# Fitting a Five-Helix Minibinder to Magnesium-Dependent Phosphatase-1

## The starting pose

The target was magnesium-dependent phosphatase-1, an enzyme that needs magnesium to remove phosphate groups.

Target sequence: MGRLIKLIVLDVDRTIWSHQNSSDLVPPFKLLSTNLVEDRYGSKVRLNEKLREFLEFSRKKGLLLSIASWNEPENVLELLSMFSIVNYFVFPTIEPHPNKSHMIQKIISNLGEKGIRISPEEILYIDDRDIHLREVRAILGNVLFLKYGSDVKNWQEVVNVVKSMIG

The binder was an 80-residue minibinder.

Starting design: MSELQKRLKKLFGLSDKDAKALEEYILEVIEKEREEGSSLAFVIEANLDNPAALFQLLKKWRKRNGDDDDDDDFLDYLRR

The two are predicted to dock like this:
Amino acid sequence: MGRLIKLIVLDVDRTIWSHQNSSDLVPPFKLLSTNLVEDRYGSKVRLNEKLREFLEFSRKKGLLLSIASWNEPENVLELLSMFSIVNYFVFPTIEPHPNKSHMIQKIISNLGEKGIRISPEEILYIDDRDIHLREVRAILGNVLFLKYGSDVKNWQEVVNVVKSMIG
Amino acid sequence: MSELQKRLKKLFGLSDKDAKALEEYILEVIEKEREEGSSLAFVIEANLDNPAALFQLLKKWRKRNGDDDDDDDFLDYLRR
């Protein structure tokens, strides 16, 4: 008997897209192609391979997606808008501090206010770094975790793993 | 005027007519997603107070209407 996840919380940098620090980018941004954005100085931000397929898979399976990102919110929100993917994420939370547990707790609380209760065991947290995981588990409980770039190498592998987590 | 129409008008500088039309489009999108059993019906409805989410819907609405000569983006809008 396995747990069924209901919520997947994503980091953005080196997880959703290629760039390592969205807060370093300088607007205005230009959409060069469906999956590629450029800042004022030519720095490139590319959606990671098959990210869009993961978003559609999650939508069709009734999974909720959100964001918890240690960044200034403006660049991240603009990039999500430029890529036309912001509306896949419920209560996307981008804050300029390292406390991912607080961000994920806000997401859970906002969902609770809308009548959706999420326990820690129903959360899959995906991040390219595991530096926040101990704090997240200490505050929130036993969330599931995938280290993007290590536990999974691309978004197709994420889809494959998630299929085993939803029944 | 609904709270969503007021928010759209204030956020994007829309006329009363356009704010009403955009609200109707947003509600149509939500209902279509709900009829398909999609999680996005809930997500879009839950994010109606998020300016970036609303801006993405504004851009889709304008594109549907054939109005693609608007050079607004979310950060340009904020800087203006």

In the starting pose, three regions of the binder met the target. At the end of helix 2 and in the loop after it, the binder's E33 and E36 formed salt bridges with the target's R59, and S38 packed against that same arginine. Along helix 3, F42, V43 and A46 laid nonpolar surface over target residues that included L64, F89, V90 and F91. Helix 4 ran beside target residues 77 to 87, where Q56 and K59 made hydrogen bonds, and helix 5 placed F74 and L75 near the target's E74 and E78.

Everything below, the poses and the binding effects alike, was computed from modelled structures and is a prediction, not a measurement. Each design is compared with the template, meaning the best design up to that point.

## Helix 3 against F89 and V90

The first design carried V43Q, in the middle of helix 3. Its binding was predicted to deteriorate sharply versus the template, which stayed unchanged. V43 had packed on the target's F89 and V90, while the model could not place Q43 with confidence. A likely reason is that a polar glutamine is a poor match for two nonpolar neighbors.

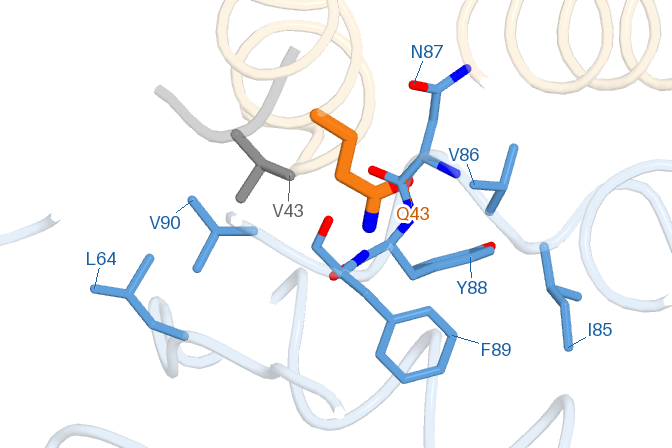
V43Q, laid onto the earlier design's pose, near target residues F89 and V90; the old side chain is gray, the new one orange and the target's residues blue. Each close-up shows one of several predicted models, with close polar atoms joined by dashes; only those that persist from model to model count as bonds in the text.

## The start of helix 5

The next design joined two neighboring mutations, D73L/F74E. The affinity annotation for D73L/F74E was no predicted departure from the template, so neither mutation was carried forward. The binder's D73 had only grazed the target's E78, and F74 had packed on it; L73 and E74 both lacked a lasting contact. The binder's L75 also lost its packing on E78, while L78 gained some. Glutamate probably had little to gain beside another negative charge, yet the predicted binding did not suffer.

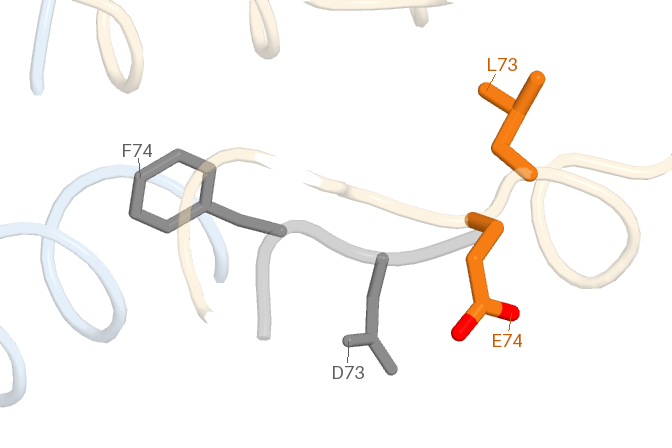
D73L/F74E, with the old binder laid onto the new pose; no target residue is close enough to be drawn.

## Helix 4 along residues 77 to 87

F55M changed a helix 4 residue at the edge of the interface. Introducing F55M into the binder was predicted to lower its affinity for the target by a wide margin, and F55 was kept. Both side chains made only slight contact with the target's S81. Elsewhere, K59 lost its hydrogen bond to the backbone of S81 and the binder's L75 lost its packing on E78. These contacts do not fully explain so large a drop.

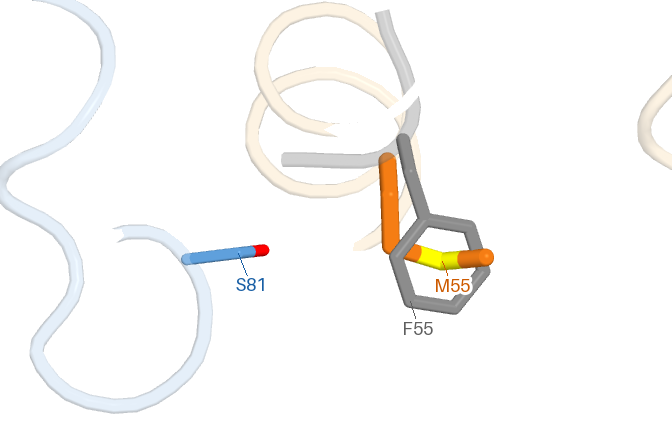
F55M beside target residue S81.

One position along, the mutation was Q56Y. Binding was predicted to deteriorate greatly versus the template, and Q56 stayed. Q56 had packed on the target's S84, V86 and N87 while its side chain hydrogen-bonded to the backbone of I85 and V86. Y56 kept all of the packing but neither hydrogen bond, and K59 lost its bond to the backbone of S81. The lost polar contacts probably mattered more than the added aromatic surface.

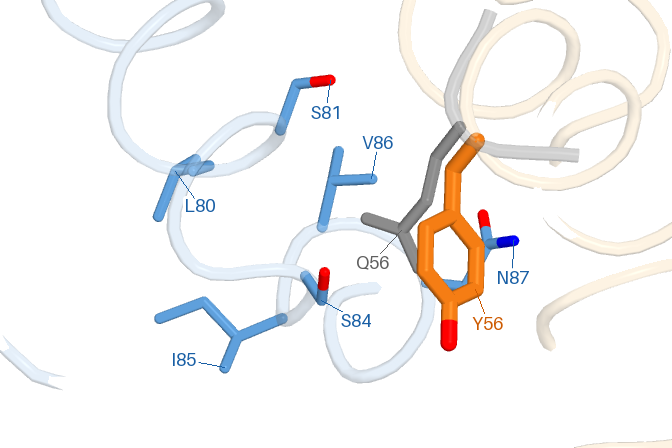
Q56Y near target residues S84, I85, V86 and N87.

L57M/K59D altered two more helix 4 residues. The affinity annotation for L57M/K59D was a large predicted decline from the template, so both were dropped. L57 had merely brushed the target's N87, whereas K59 had hydrogen-bonded to both the side chain and the backbone of S81. Neither new side chain had a dependable placement. Replacing lysine with a shorter residue of opposite charge may have cost the S81 contacts, but the pair does not show which mutation did the harm.

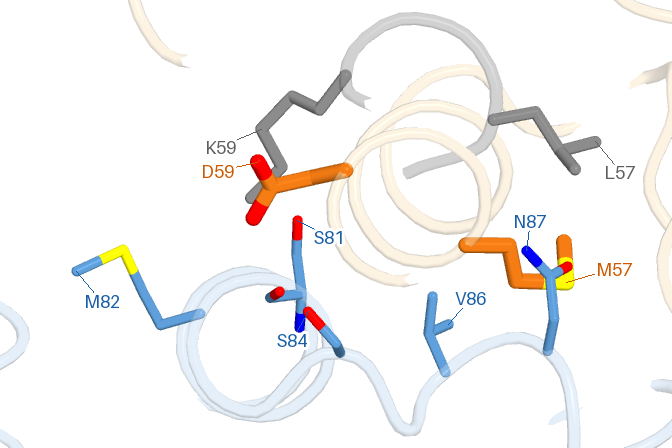
L57M/K59D, laid onto the earlier design's pose, near target residues S81 and N87.

A53Y/D76Y put a tyrosine in helix 4 and another in helix 5. Introducing A53Y/D76Y into the binder was predicted to lower its affinity for the target severely, and the template stood. The backbone of A53 had hydrogen-bonded to the target's N87, and D76 had lain at the fringe near P28. Neither tyrosine was modelled with confidence. Tyrosine is far larger than alanine, so crowding at 53 is a plausible cause, though D76Y could have contributed.

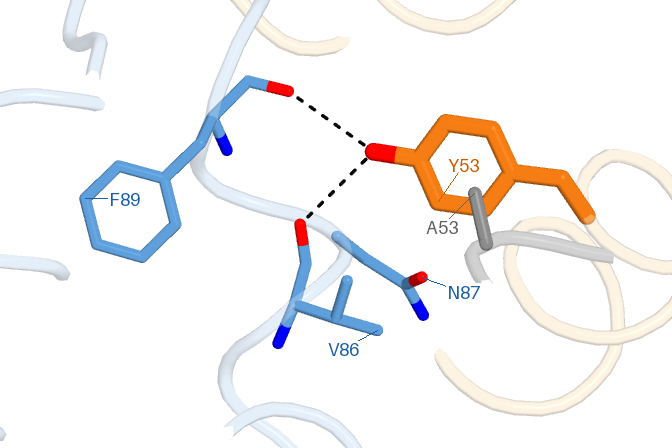
A53Y near target residues V86, N87 and F89.

E33R/A53Q returned to position 53 and added a change in helix 2. Binding was again predicted to deteriorate strongly versus the template, which kept E33 and A53. E33 had formed a salt bridge with the target's R59; an arginine there would set positive charge against positive charge, a likely penalty. Q53 was also bulkier than alanine. Neither replacement settled into a trustworthy pose, and their effects cannot be separated.

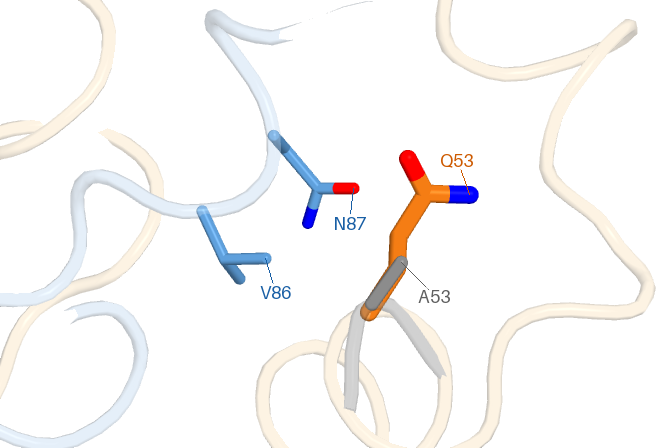
A53Q, laid onto the earlier design's pose, near target residues V86 and N87.

A46R/K59M paired a helix 3 residue with one in helix 4. The affinity annotation for A46R/K59M was another large predicted decline from the template, and neither was kept. A46 had packed its small nonpolar side chain on the target's F91, and K59 had hydrogen-bonded to S81. The model was unsure of both new side chains. R46 brought bulk and charge to a nonpolar contact, and M59 lacked lysine's charged group; either could plausibly have hurt.

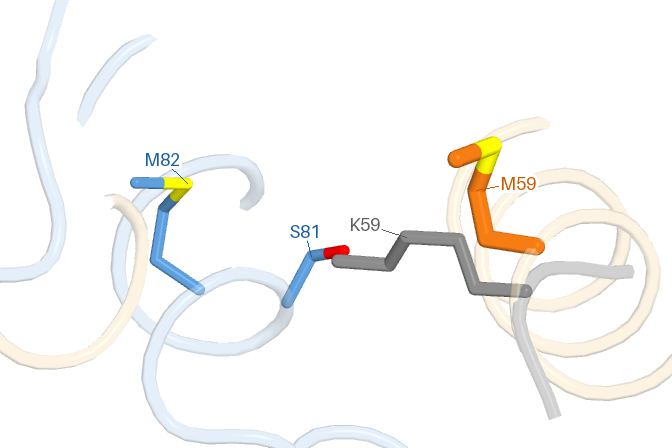
K59M, laid onto the earlier design's pose, near target residues S81 and M82.

## Helix 5 beside E74 and E78

L75R replaced a nonpolar helix 5 residue with a positively charged one. Introducing L75R into the binder was predicted to raise its affinity for the target, a plain gain, and R75 entered the template. L75 had packed on the target's P27, F29, E74 and E78. R75 gave up F29 but kept the other three, and added a salt bridge with E78 and hydrogen bonds to N75 and the backbone of E74. Positive charge between two target glutamates is the probable reason, and it outweighed the loss of K59's bond to the backbone of S81.

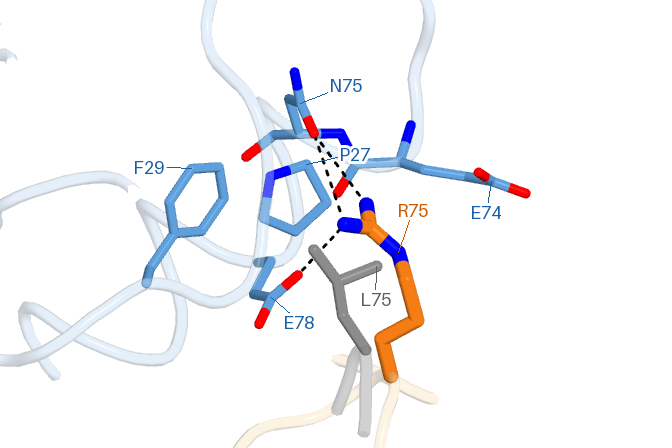
L75R near target residues P27, F29, E74, N75 and E78.

## The loop facing R59, with helices 4 and 5

S38A/F55L changed the loop before helix 3 and revisited position 55. Binding was predicted to deteriorate versus the template, plainly though not drastically, so S38 and F55 remained. A38 still packed on the target's R59. L55 lost the slight touch on S81, while the binder's F74 gained packing there. The contacts do not account for the decline, and the pair leaves its source open.

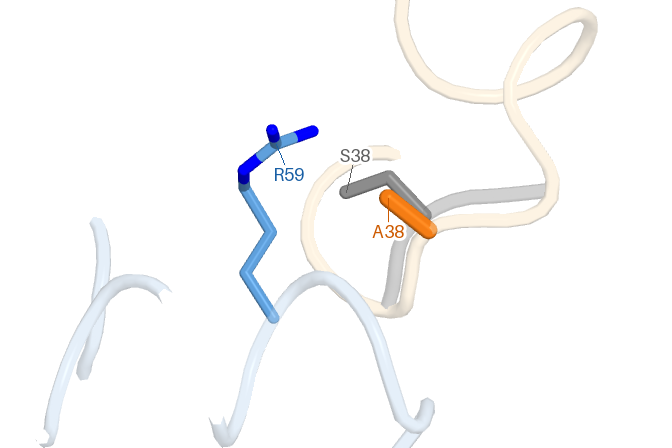
S38A beside target residue R59.

S38T/F74L combined the same loop position with the start of helix 5. The affinity annotation for S38T/F74L was a plain predicted improvement over the template, and both mutations were carried forward. T38 packed on the target's R59 as S38 had. L74 left E78 and packed on L77 and S81 instead, and K59 regained its hydrogen bond to the backbone of S81. Leucine against leucine is a sound nonpolar match, which may have helped, but the two mutations were not tested apart.

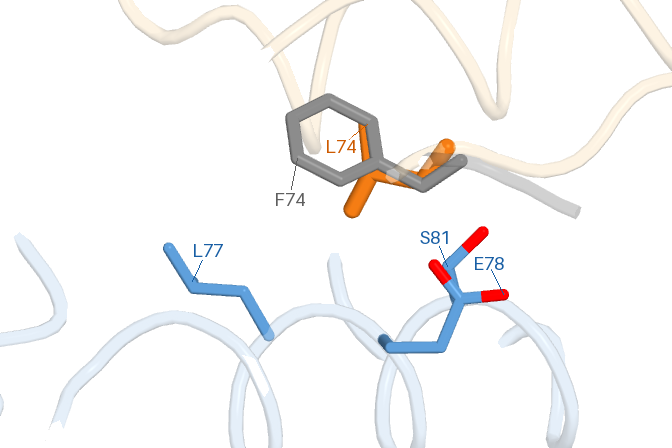
F74L near target residues L77, E78 and S81.

## Position 56 again

Q56D put a shorter, negatively charged side chain in helix 4. Introducing Q56D into the binder was predicted to keep its affinity for the target about level, and the template retained Q56. In this template, Q56 hydrogen-bonded to the backbone of the target's S84, I85 and V86. D56 kept only the V86 bond, added one to S81 and packed on V86 alone. The binder's I44 and A52 gained packing on N87 and V86. The new contacts may have offset those lost.

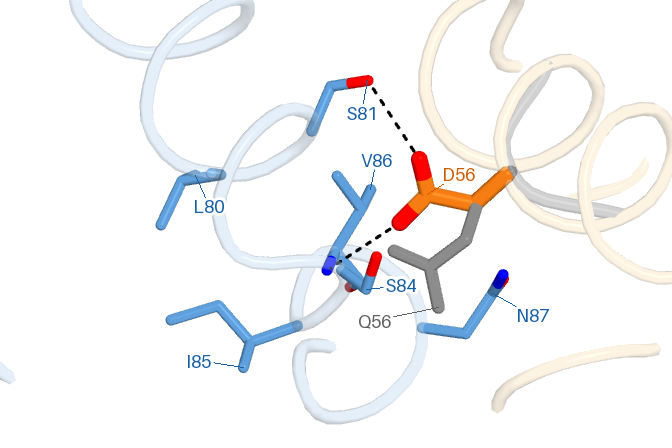
Q56D near target residues S81, S84, I85 and V86.

## Charge at position 75

R75L restored the original leucine in the newer template. Binding was predicted to deteriorate markedly versus the template, and R75 stayed. R75 had packed on the target's P27, formed a salt bridge with E74 and hydrogen-bonded to N75. L75 packed on P27, E74 and E78 but could replace none of the polar contacts, which probably explains much of the drop. K59's hydrogen bond to S81 and L74's packing there were lost too.

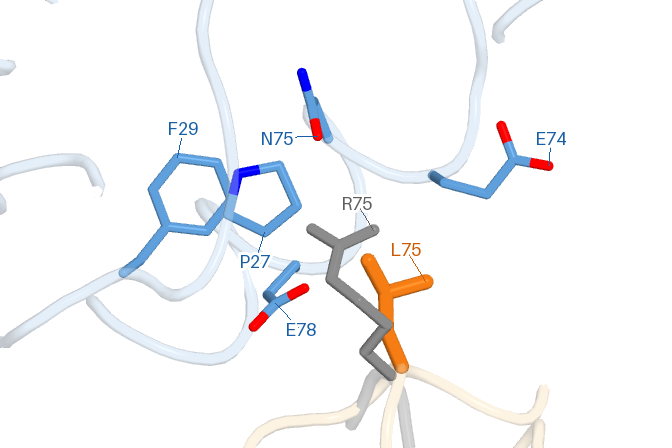
R75L near target residues P27, E74, N75 and E78.

## Size at position 38

T38W placed a large aromatic residue in the loop. The affinity annotation for T38W was a large predicted decline from the template, which kept T38. Threonine had packed on the target's R59; tryptophan had no reliable pose. It was probably too bulky for this spot.

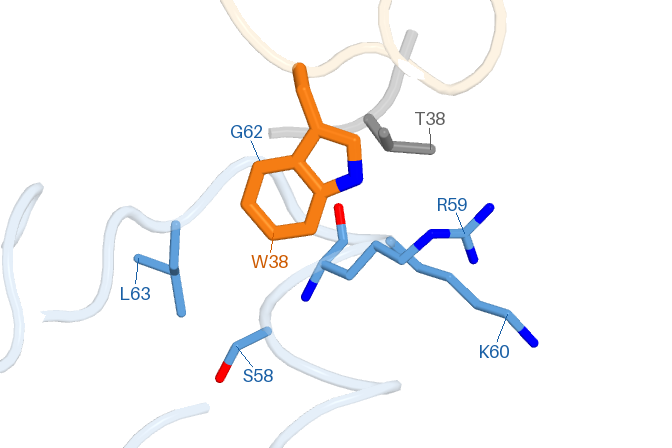
T38W, laid onto the earlier design's pose, near target residues S58, R59 and G62.

## Helix 4 with the loop before helix 5

Q56D/D73P brought back aspartate at 56 and changed D73, whose negative charge lay near the target's E78. Introducing Q56D/D73P into the binder was predicted to keep its affinity for the target much the same, and neither mutation was adopted. D56 again hydrogen-bonded to S81 and the backbone of V86. P73 made no lasting contact and removed one like charge, but the binder's D72 now sat near E78, so little repulsion was probably relieved. I44 and A52 gained packing on N87 and V86, while A52 lost L77 and L74 lost both L77 and S81.

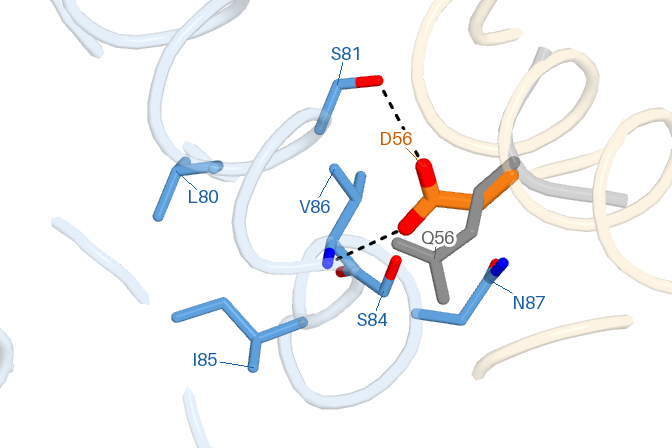
Q56D near target residues S81, S84, I85 and V86.

## The finished interface

The best design overall was the start plus S38T/F74L/L75R, with predicted binding far better than the starting design's.

Final design: MSELQKRLKKLFGLSDKDAKALEEYILEVIEKEREEGTSLAFVIEANLDNPAALFQLLKKWRKRNGDDDDDDDLRDYLRR

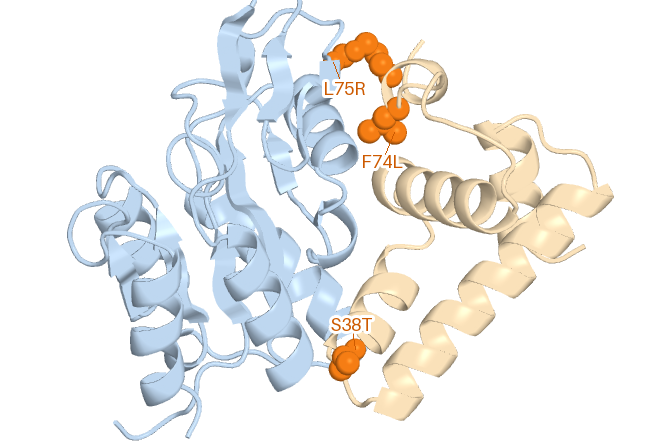
The whole final complex, with the target pale blue, the binder pale orange and the side chains that differ from the start as orange spheres.

## What this target wants from a binder

The clearest lesson is at position 75, where each swap was made alone: the predictions favor arginine over leucine beside the target's E74, N75 and E78. Position 74 appears to suit leucine, which can pack on L77 and S81, although its gain came together with S38T.

Near R59, the predictions favor a small side chain at 38 and warn against tryptophan. Threonine's own contribution is unproven, as is alanine's. E33 and E36 offer the negative charge that R59 calls for; E33R fared badly, but only alongside A53Q.

On helix 3, V43 should stay nonpolar against F89 and V90. A small nonpolar residue at 46 makes sense against F91, though A46R was never isolated. F42 and L40 also carry nonpolar contacts, but were not varied.

On helix 4, position 56 wants a side chain that can hydrogen-bond along residues 81 to 86: glutamine or aspartate served about equally, and tyrosine did not. The predictions favor keeping F55, for reasons the contacts leave unclear. Keeping A53 small and K59 as lysine is the cautious choice, since every design that changed either one was predicted to bind far worse, always with a second mutation present.